# Substitutions in a minibinder against a tRNA splicing endonuclease

The target was the tRNA splicing endonuclease of *Ignicoccus hospitalis*.

Target sequence: MRLIEVRITEEGLGIPTGVVPSSVVGIRKGDLLFLHPLETLYLVLEGEAKVLIDDEEIKDFKEALSRIIEIVKTWCIKERKGCYLANAFWSMFTTYYKLRRKGRKVLPEGRREGTLIEIRKNKWWAEYLVLEEGIKISIAQLLEWVEEVRANDLKAIIAVVDRNGSVTFYEASRVTLRAPDKRSEGGRVASTAP

Starting binder sequence: MRKRVREYEFRDDDGDVTVRVTRYEGDGDSPRPRVRARRLDDGRFRLLDIAIEGPDGREALVLIPLEGPPLTEEELERRVDPVIPILV

The predicted pose of the binder on its target:
Amino acid sequence: MRLIEVRITEEGLGIPTGVVPSSVVGIRKGDLLFLHPLETLYLVLEGEAKVLIDDEEIKDFKEALSRIIEIVKTWCIKERKGCYLANAFWSMFTTYYKLRRKGRKVLPEGRREGTLIEIRKNKWWAEYLVLEEGIKISIAQLLEWVEEVRANDLKAIIAVVDRNGSVTFYEASRVTLRAPDKRSEGGRVASTAP
Amino acid sequence: MRKRVREYEFRDDDGDVTVRVTRYEGDGDSPRPRVRARRLDDGRFRLLDIAIEGPDGREALVLIPLEGPPLTEEELERRVDPVIPILV
Repeated sequence: MRLIEVRITEEGLGIPTGVVPSSVVGIRKGDLLFLHPLETLYLVLEGEAKVLIDDEEIKDFKEALSRIIEIVKTWCIKERKGCYLANAFWSMFTTYYKLRRKGRKVLPEGRREGTLIEIRKNKWWAEYLVLEEGIKISIAQLLEWVEEVRANDLKAIIAVVDRNGSVTFYEASRVTLRAPDKRSEGGRVASTAP
Repeated sequence: MRKRVREYEFRDDDGDVTVRVTRYEGDGDSPRPRVRARRLDDGRFRLLDIAIEGPDGREALVLIPLEGPPLTEEELERRVDPVIPILV
């Protein structure tokens, strides 16, 4: 069976030769289609691609994963780009893989580092924020993120990745809490809102 | 180094019986997450949501799991524990 050949750039992007499955979104740059590192590794894991690094062919998933992580980390150090991916690569891939295995069309980092966009019927439908166990983020930052996602007409979903590699998905929302005690006013406010 | 402290919150709410919270020593001023779970007939649980108040108490982040499989108490704790330290 003929495998898709994917040449890995210094940044860790993939340049495929031949026909790429329609389930892969990719990154269009001019006339070229590039694969996000997660897209490339998904194809390798599924037995659909091999990678080329300095003309060396790599078909084994574990070897490809190791080499691509090293490339992404090196790029982060050198260019200060892609550092969230470099530091959370496995959590990002585990989440990406789980979504793809459920039949979802997924655009890695389409709007923001550390996120995945789910596409349904050719429209951006949801944004997943990938958070691995041990990383701290403030509630204020998460509430701001939820507002940004909802302002773009997307579902806000948090993907929590524990140290065993289990991924749990939560739809995240902001809820307004009731005002502090109003007993000094003496009256009762009847709820008439729908 | 933070010491883990476990607390329980119980809710009698149309079959919602057991809430378990994991928190850390030194979190006294941190928002206290609230976990809701429903006990099933076979003694397992279904996680309903996790709510965490924002810093000024005027809003909360509410997390609703997209999948609600029946969970043992241990499985429920394992799903909730990673969330609490992340969101503090």

All structures and binding effects described here came from computation rather than measurement.

## Around the target's Tyr170

The first design made p.Glu67Ala + p.Val83Arg on the binder, and predicted affinity decreased relative to the parent sequence, here the starting binder. Glu67, in a loop, had formed a salt bridge with the target's Lys102, while the helical Val83 had rested against the target's Val160 and Tyr170. Neither replacement held a steady contact, and the binder shifted position. A long, charged arginine probably suited that nonpolar site poorly, although the lost salt bridge could also have mattered.

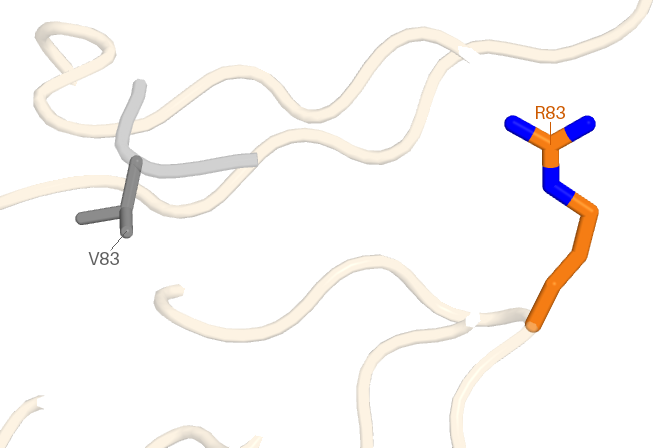
In p.Val83Arg, with the old binder laid onto the new pose, the old side chain is gray and the new one orange; target residues, blue in close-ups, are too distant to appear. These views use one predicted model apiece and draw its polar contacts as dashes; the description keeps to bonds found in a majority of the models.

Of the parent sequence and the p.Leu66Ala + p.Arg79Ala variant, the better predicted binder was the parent. Loop residue Leu66 had lain against the target's Ile157, Phe169 and Glu171. Alanine kept the backbone hydrogen bond to Phe169 but reached neither of the others. In the binder's helix, shortening Arg79 removed its contact with the target's Thr168 and a hydrogen bond with Tyr170. Either loss could have contributed.

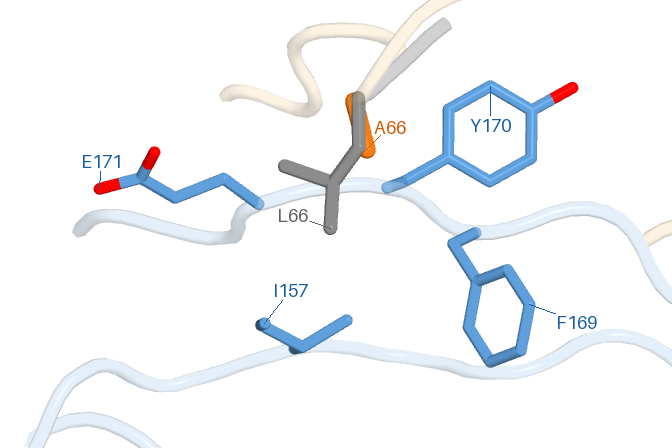
p.Leu66Ala is shown with target Ile157, Phe169, Tyr170 and Glu171.

The model indicated that p.Leu63Tyr + p.Pro82Arg left the interface about as strong, so the parent was retained. Position 63 lay on the binder's fifth strand, which paired with a target strand through backbone hydrogen bonds. Tyrosine there still touched the target's Tyr170 and exchanged Ala172 for Ile158, suggesting room for a ring. In the helix, Arg82 kept proline's contact with the target's Asp162 but lost Glu133.

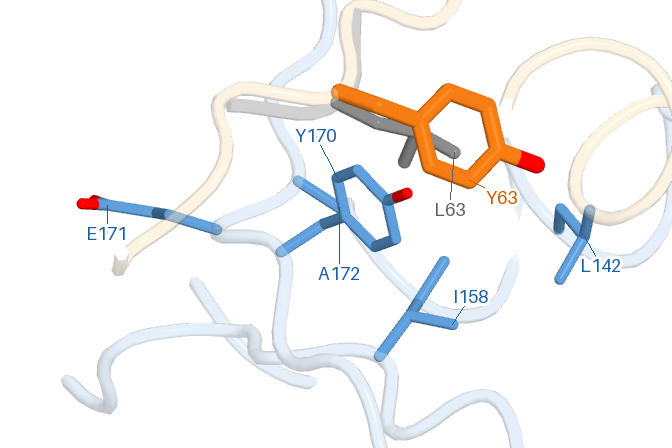
p.Leu63Tyr is shown with target Leu142, Ile158, Tyr170, Glu171 and Ala172.

With p.Ala60Gly + p.Pro65Leu, predicted affinity fell far below the parent's. Both positions were on the pairing strand. Gly60 kept the backbone bond to the target's Val175 but lost alanine's contact with Leu177. Pro65 had sat against the target's Tyr170, whereas leucine only grazed it, and the binder moved. Glycine loosens a backbone and proline restrains one, so both substitutions may have made the strand harder to hold in place.

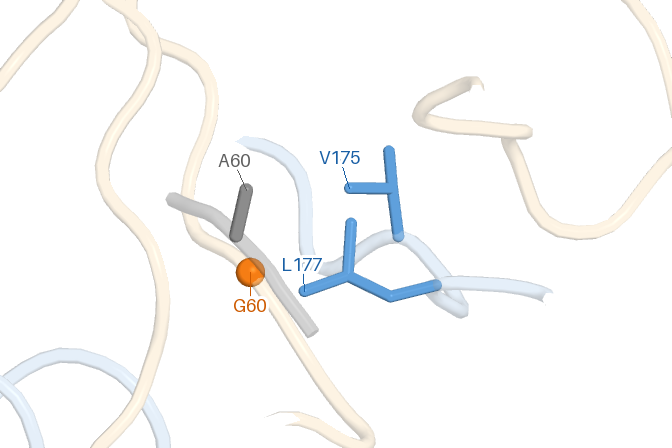
p.Ala60Gly is shown with target Val175 and Leu177.

## Near the target's Arg174 and Leu177

Between the parent and p.Glu53Asp + p.Arg79Val, neither was clearly the better predicted binder, and the parent stayed. On the binder's fourth strand, the shorter Asp53 still reached the target's Leu177. Val79 gave up arginine's contact with the target's Thr168 and the hydrogen bond with Tyr170. That this was tolerated pointed to Leu66 as the likelier source of the earlier loss with two alanines.

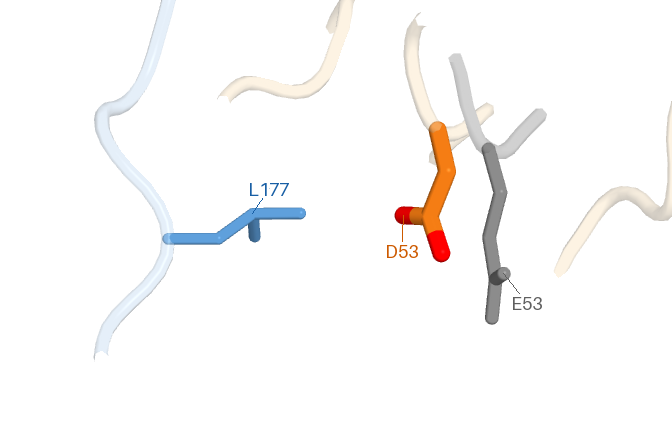
p.Glu53Asp is shown with target Leu177.

In the model, p.Glu59Val + p.Ile64Asn left binding essentially intact and was not carried forward. Glu59, on the pairing strand, had touched the target's Leu143 and formed a salt bridge with Arg174, but also lay near the like-charged Glu147. Valine kept only contact with Arg174, perhaps shedding an attraction and a repulsion together. Asn64 preserved the bond to the target's Glu171, which needed only the backbone.

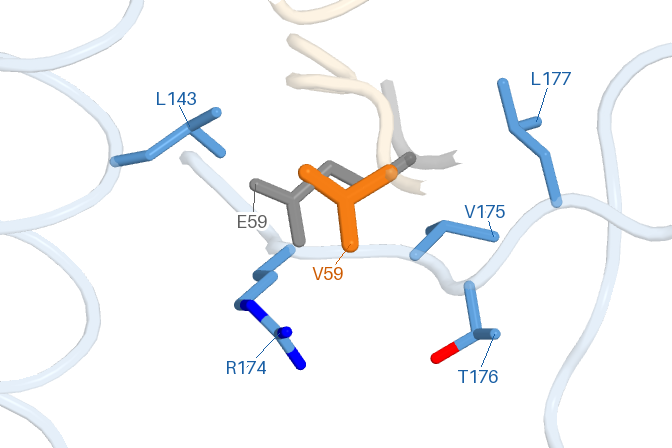
p.Glu59Val is shown with target Leu143, Arg174, Val175, Thr176 and Leu177.

For p.Glu53Phe + p.Arg58Phe, predicted affinity roughly matched the parent's, and the parent was kept. Phe53 leaned on the target's Leu177 as glutamate had, and loop residue Phe58 retained arginine's backbone bond to the same leucine. The added hydrophobic bulk found no new steady partners.

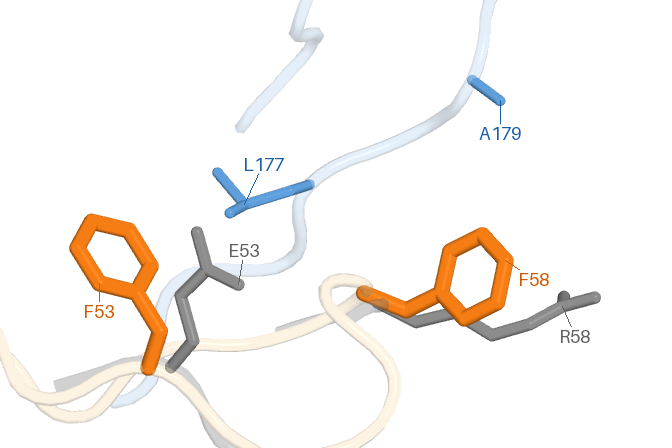
p.Arg58Phe + p.Glu53Phe is shown with target Leu177 and Ala179.

Of the parent and p.Glu59Asp + p.Pro85Arg, the better predicted binder was the variant, which became the parent sequence. Asp59 kept the salt bridge with the target's Arg174 and no longer approached Glu147, though it lost Leu143. In the helix, Pro85 had made no steady contact. Arginine there formed a salt bridge with the target's Glu133 and a hydrogen bond with Lys136, despite the nearby positive charge of Arg163. Both substitutions plausibly improved charge pairing, but their effects were not separated.

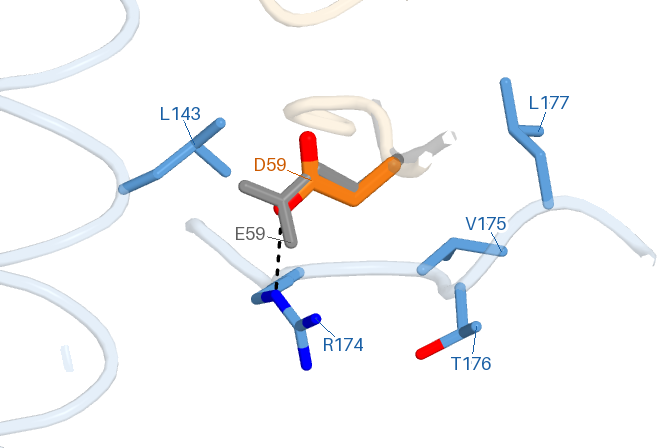
p.Glu59Asp is shown with target Leu143, Arg174, Val175, Thr176 and Leu177.

The model suggested that p.Ala60Phe + p.Leu87Val left the interface about as strong as in this new parent, which remained in place. Phe60 made the same contacts as alanine, with the target's Val175 and Leu177. At the end of the binder's helix, the smaller Val87 still reached the target's Ile139 and Leu142. Both sites seemed to accept nonpolar side chains of different sizes.

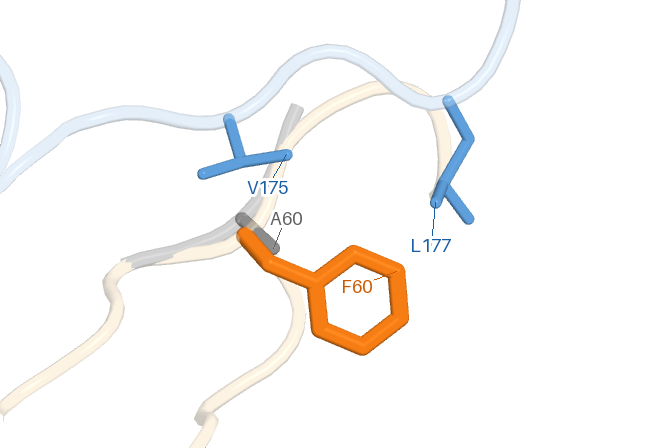
p.Ala60Phe is shown with target Val175 and Leu177.

## The target's Ile139–Leu143 helix and the paired strands

With p.Asp59Glu + p.Leu61Arg, predicted affinity dropped sharply relative to the parent. Leu61, on the pairing strand, had nestled against the target's Ile139, Leu142 and Leu143. Arginine lost the first two and reached toward Val146 and the target's strand, hydrogen bonding to the Ser173 backbone but approaching the positive Arg174. Glu59, meanwhile, lacked aspartate's salt bridge to Arg174. Since the starting binder had accommodated Glu59, placing a charge in a hydrophobic patch seemed the likelier cause.

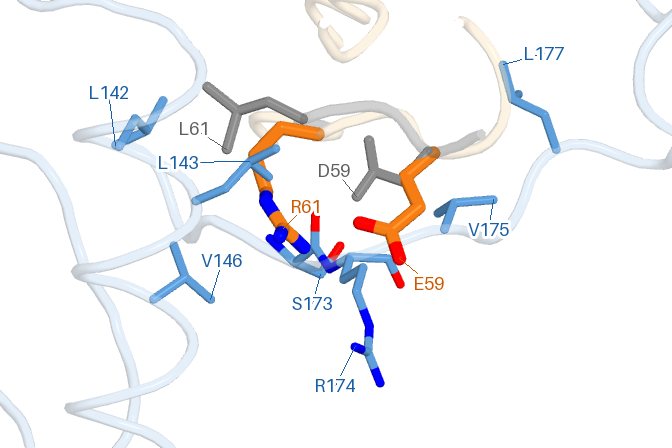
p.Leu61Arg + p.Asp59Glu is shown with target Leu142, Leu143, Val146, Ser173, Arg174, Val175 and Leu177.

When p.Ile52Leu + p.Pro82Thr was compared with the parent, neither was predicted to bind clearly better, so the parent stood. Leu52, on the fourth strand, preserved isoleucine's hydrophobic contact with the target's Ile139. Thr82 touched the target's Asp162 but not Glu133, as arginine had earlier, suggesting that proline was not essential there.

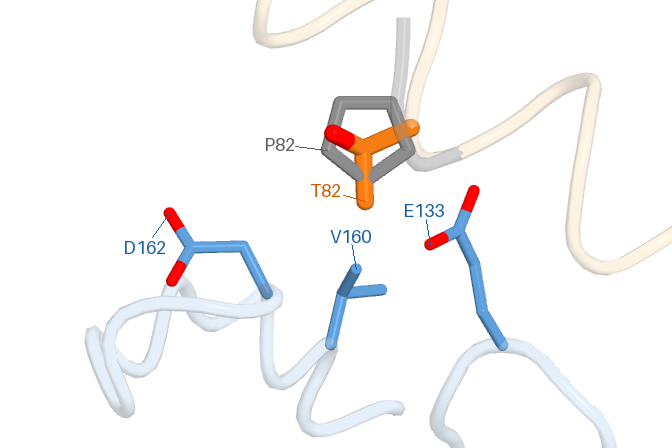
p.Pro82Thr is shown with target Glu133, Val160 and Asp162.

According to the model, p.Asp59Glu + p.Ile64Thr left binding about the same, and it was not adopted. With Leu61 present, Glu59 formed the salt bridge to the target's Arg174 and regained Leu143. Thr64 kept the backbone bond to the target's Glu171. This result further implicated Arg61 in the sharp drop and hinted that Arg85 had contributed more than Asp59 to the earlier gain.

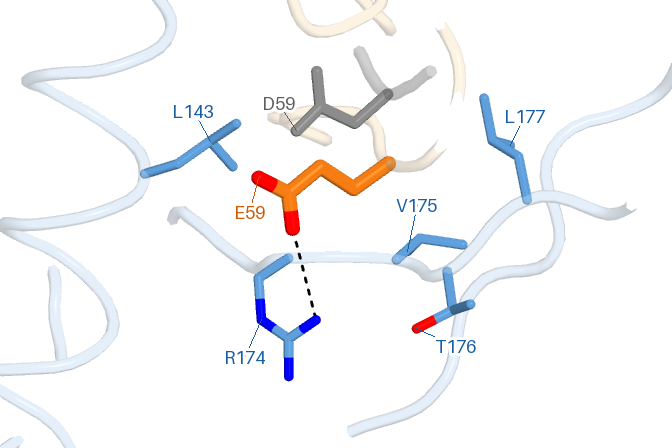
p.Asp59Glu is shown with target Leu143, Arg174, Val175, Thr176 and Leu177.

The p.Glu53Lys + p.Leu66Met design had a predicted affinity close to the parent's and did not replace it. Lys53 still touched the target's Leu177 despite the reversed charge. Met66 kept the target's Ile157 and Phe169, exchanging Glu171 for Tyr170. Unlike alanine, methionine apparently had enough nonpolar length to stand in for leucine.

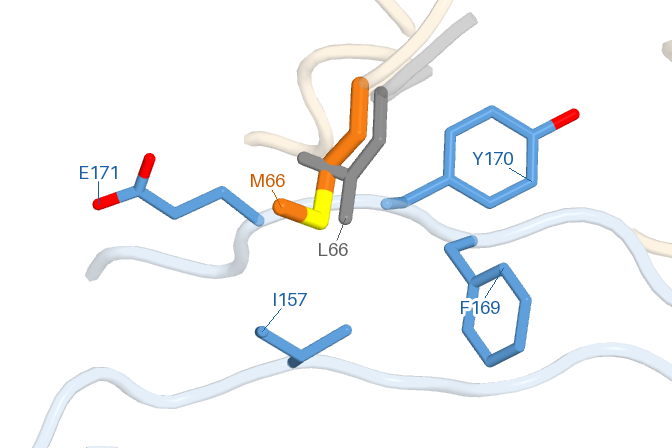
p.Leu66Met is shown with target Ile157, Phe169, Tyr170 and Glu171.

## The target's Ser173 and the surrounding surfaces

Of the parent and p.Glu9Arg + p.Ile64Arg, the variant was the better predicted binder, and it became the parent sequence. Arg64 kept the backbone bond to the target's Glu171 and added a hydrogen bond to Ser173, which isoleucine, asparagine and threonine had not made. Position 9, on the binder's first strand, had no steady target contact before or after. The new bond was the most direct explanation, but an indirect effect of Arg9 could not be excluded.

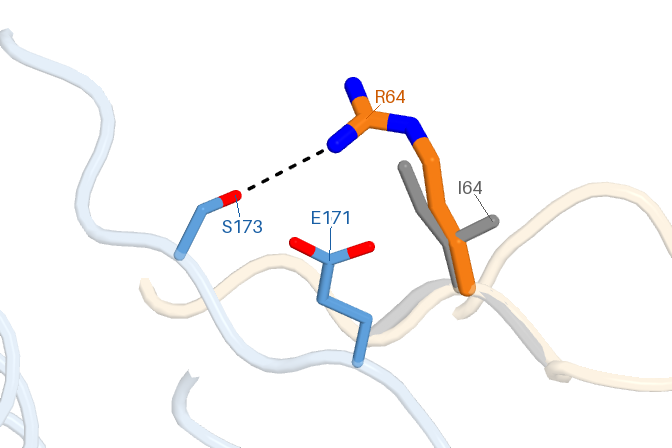
p.Ile64Arg is shown with target Glu171 and Ser173.

The model indicated that p.Leu47Glu + p.Leu61Tyr weakened the interface, so it was set aside. On the fourth strand, Glu47 kept leucine's contact with the target's Tyr170 and added a hydrogen bond to it. Tyr61 touched the target's Leu143 and Arg174 but, like arginine, lost Ile139 and Leu142. That repeated loss suggested that leucine's shape suited the patch, although burying a charge at position 47 might also have been costly.

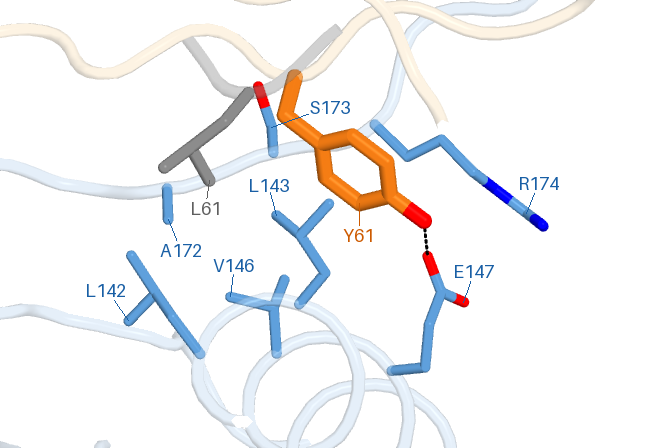
p.Leu61Tyr is shown with target Leu142, Leu143, Val146, Glu147, Ala172, Ser173 and Arg174.

With p.Glu53Lys + p.Ile86Arg, predicted affinity was about level with the parent's, and the parent was retained. Lys53 again touched the target's Leu177. In the helix, Ile86 had lain against the target's Leu131, Glu132 and Glu133. Arginine stayed in that region and added hydrogen bonds to the target backbone at Leu131, Glu132 and Val161. However, the binder's Arg85 lost its salt bridge with Glu133, so gains and losses may have cancelled.

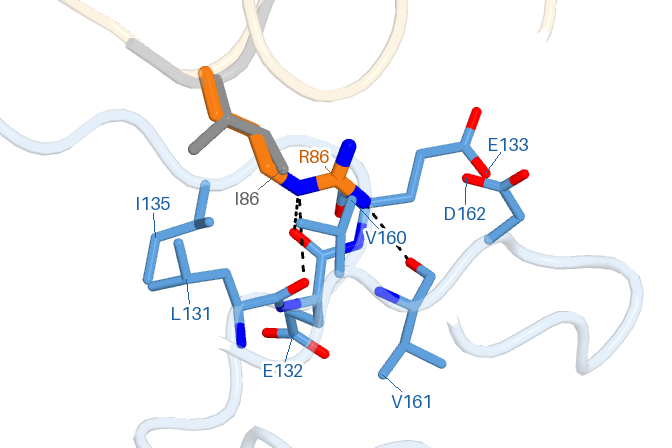
p.Ile86Arg is shown with target Leu131, Glu132, Glu133, Ile135, Val160, Val161 and Asp162.

Neither the parent nor p.Arg36Gln + p.Gly57Asn was clearly the better predicted binder, and the parent stayed. On the binder's third strand, Gln36 lost arginine's contact with the target's terminal Pro194. Loop residue Asn57, like glycine, only brushed the target's Leu177. Both positions appeared peripheral.

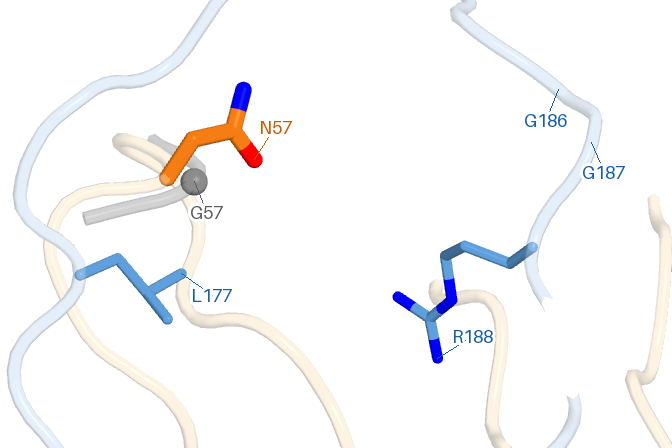
p.Gly57Asn is shown with target Leu177, Gly186, Gly187 and Arg188.

## The whole interface

The best design carried p.Glu9Arg + p.Glu59Asp + p.Ile64Arg + p.Pro85Arg. It was predicted to bind far better than the starting binder, with a confidently modelled interface.

Final binder sequence: MRKRVREYRFRDDDGDVTVRVTRYEGDGDSPRPRVRARRLDDGRFRLLDIAIEGPDGRDALVLRPLEGPPLTEEELERRVDPVIRILV

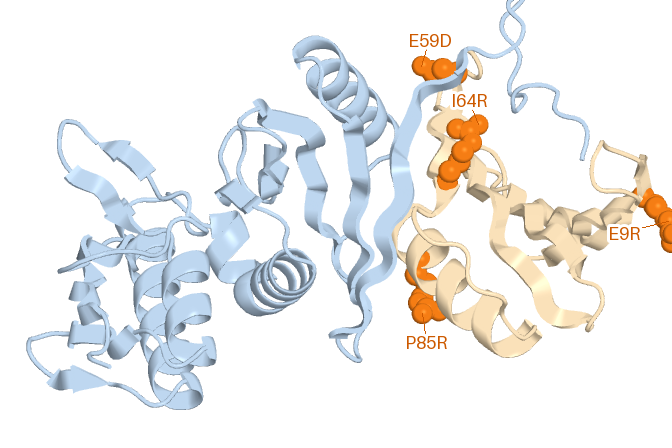
The final complex has the target in pale blue and the binder in pale orange, with side chains that differ from the start as orange spheres.

The predictions favored a binder whose residues 58–66 paired with the target's backbone from Leu177 to Phe169, with nonpolar side chains alongside. These included leucine at binder position 61 against the target's Ile139, Leu142 and Leu143, and leucine or methionine at 66 against Ile157 and Phe169. Binder Leu63, Pro65 and Val83 surrounded the target's Tyr170, while Ile52 and Leu87 covered Ile139.

Around that core, the predictions favored long polar side chains with a partner in reach: binder Arg64 for the target's Ser173 and Arg85 for Glu133. Either acidic residue at binder position 59 could pair with the target's Arg174, while positions 53 and 82 accepted varied chemistry.

Because substitutions came in pairs, the warnings remained inferences. The predictions argued against arginine or tyrosine at binder position 61, alanine at 66, arginine at 83 together with loss of Glu67, and glycine at 60 together with loss of Pro65.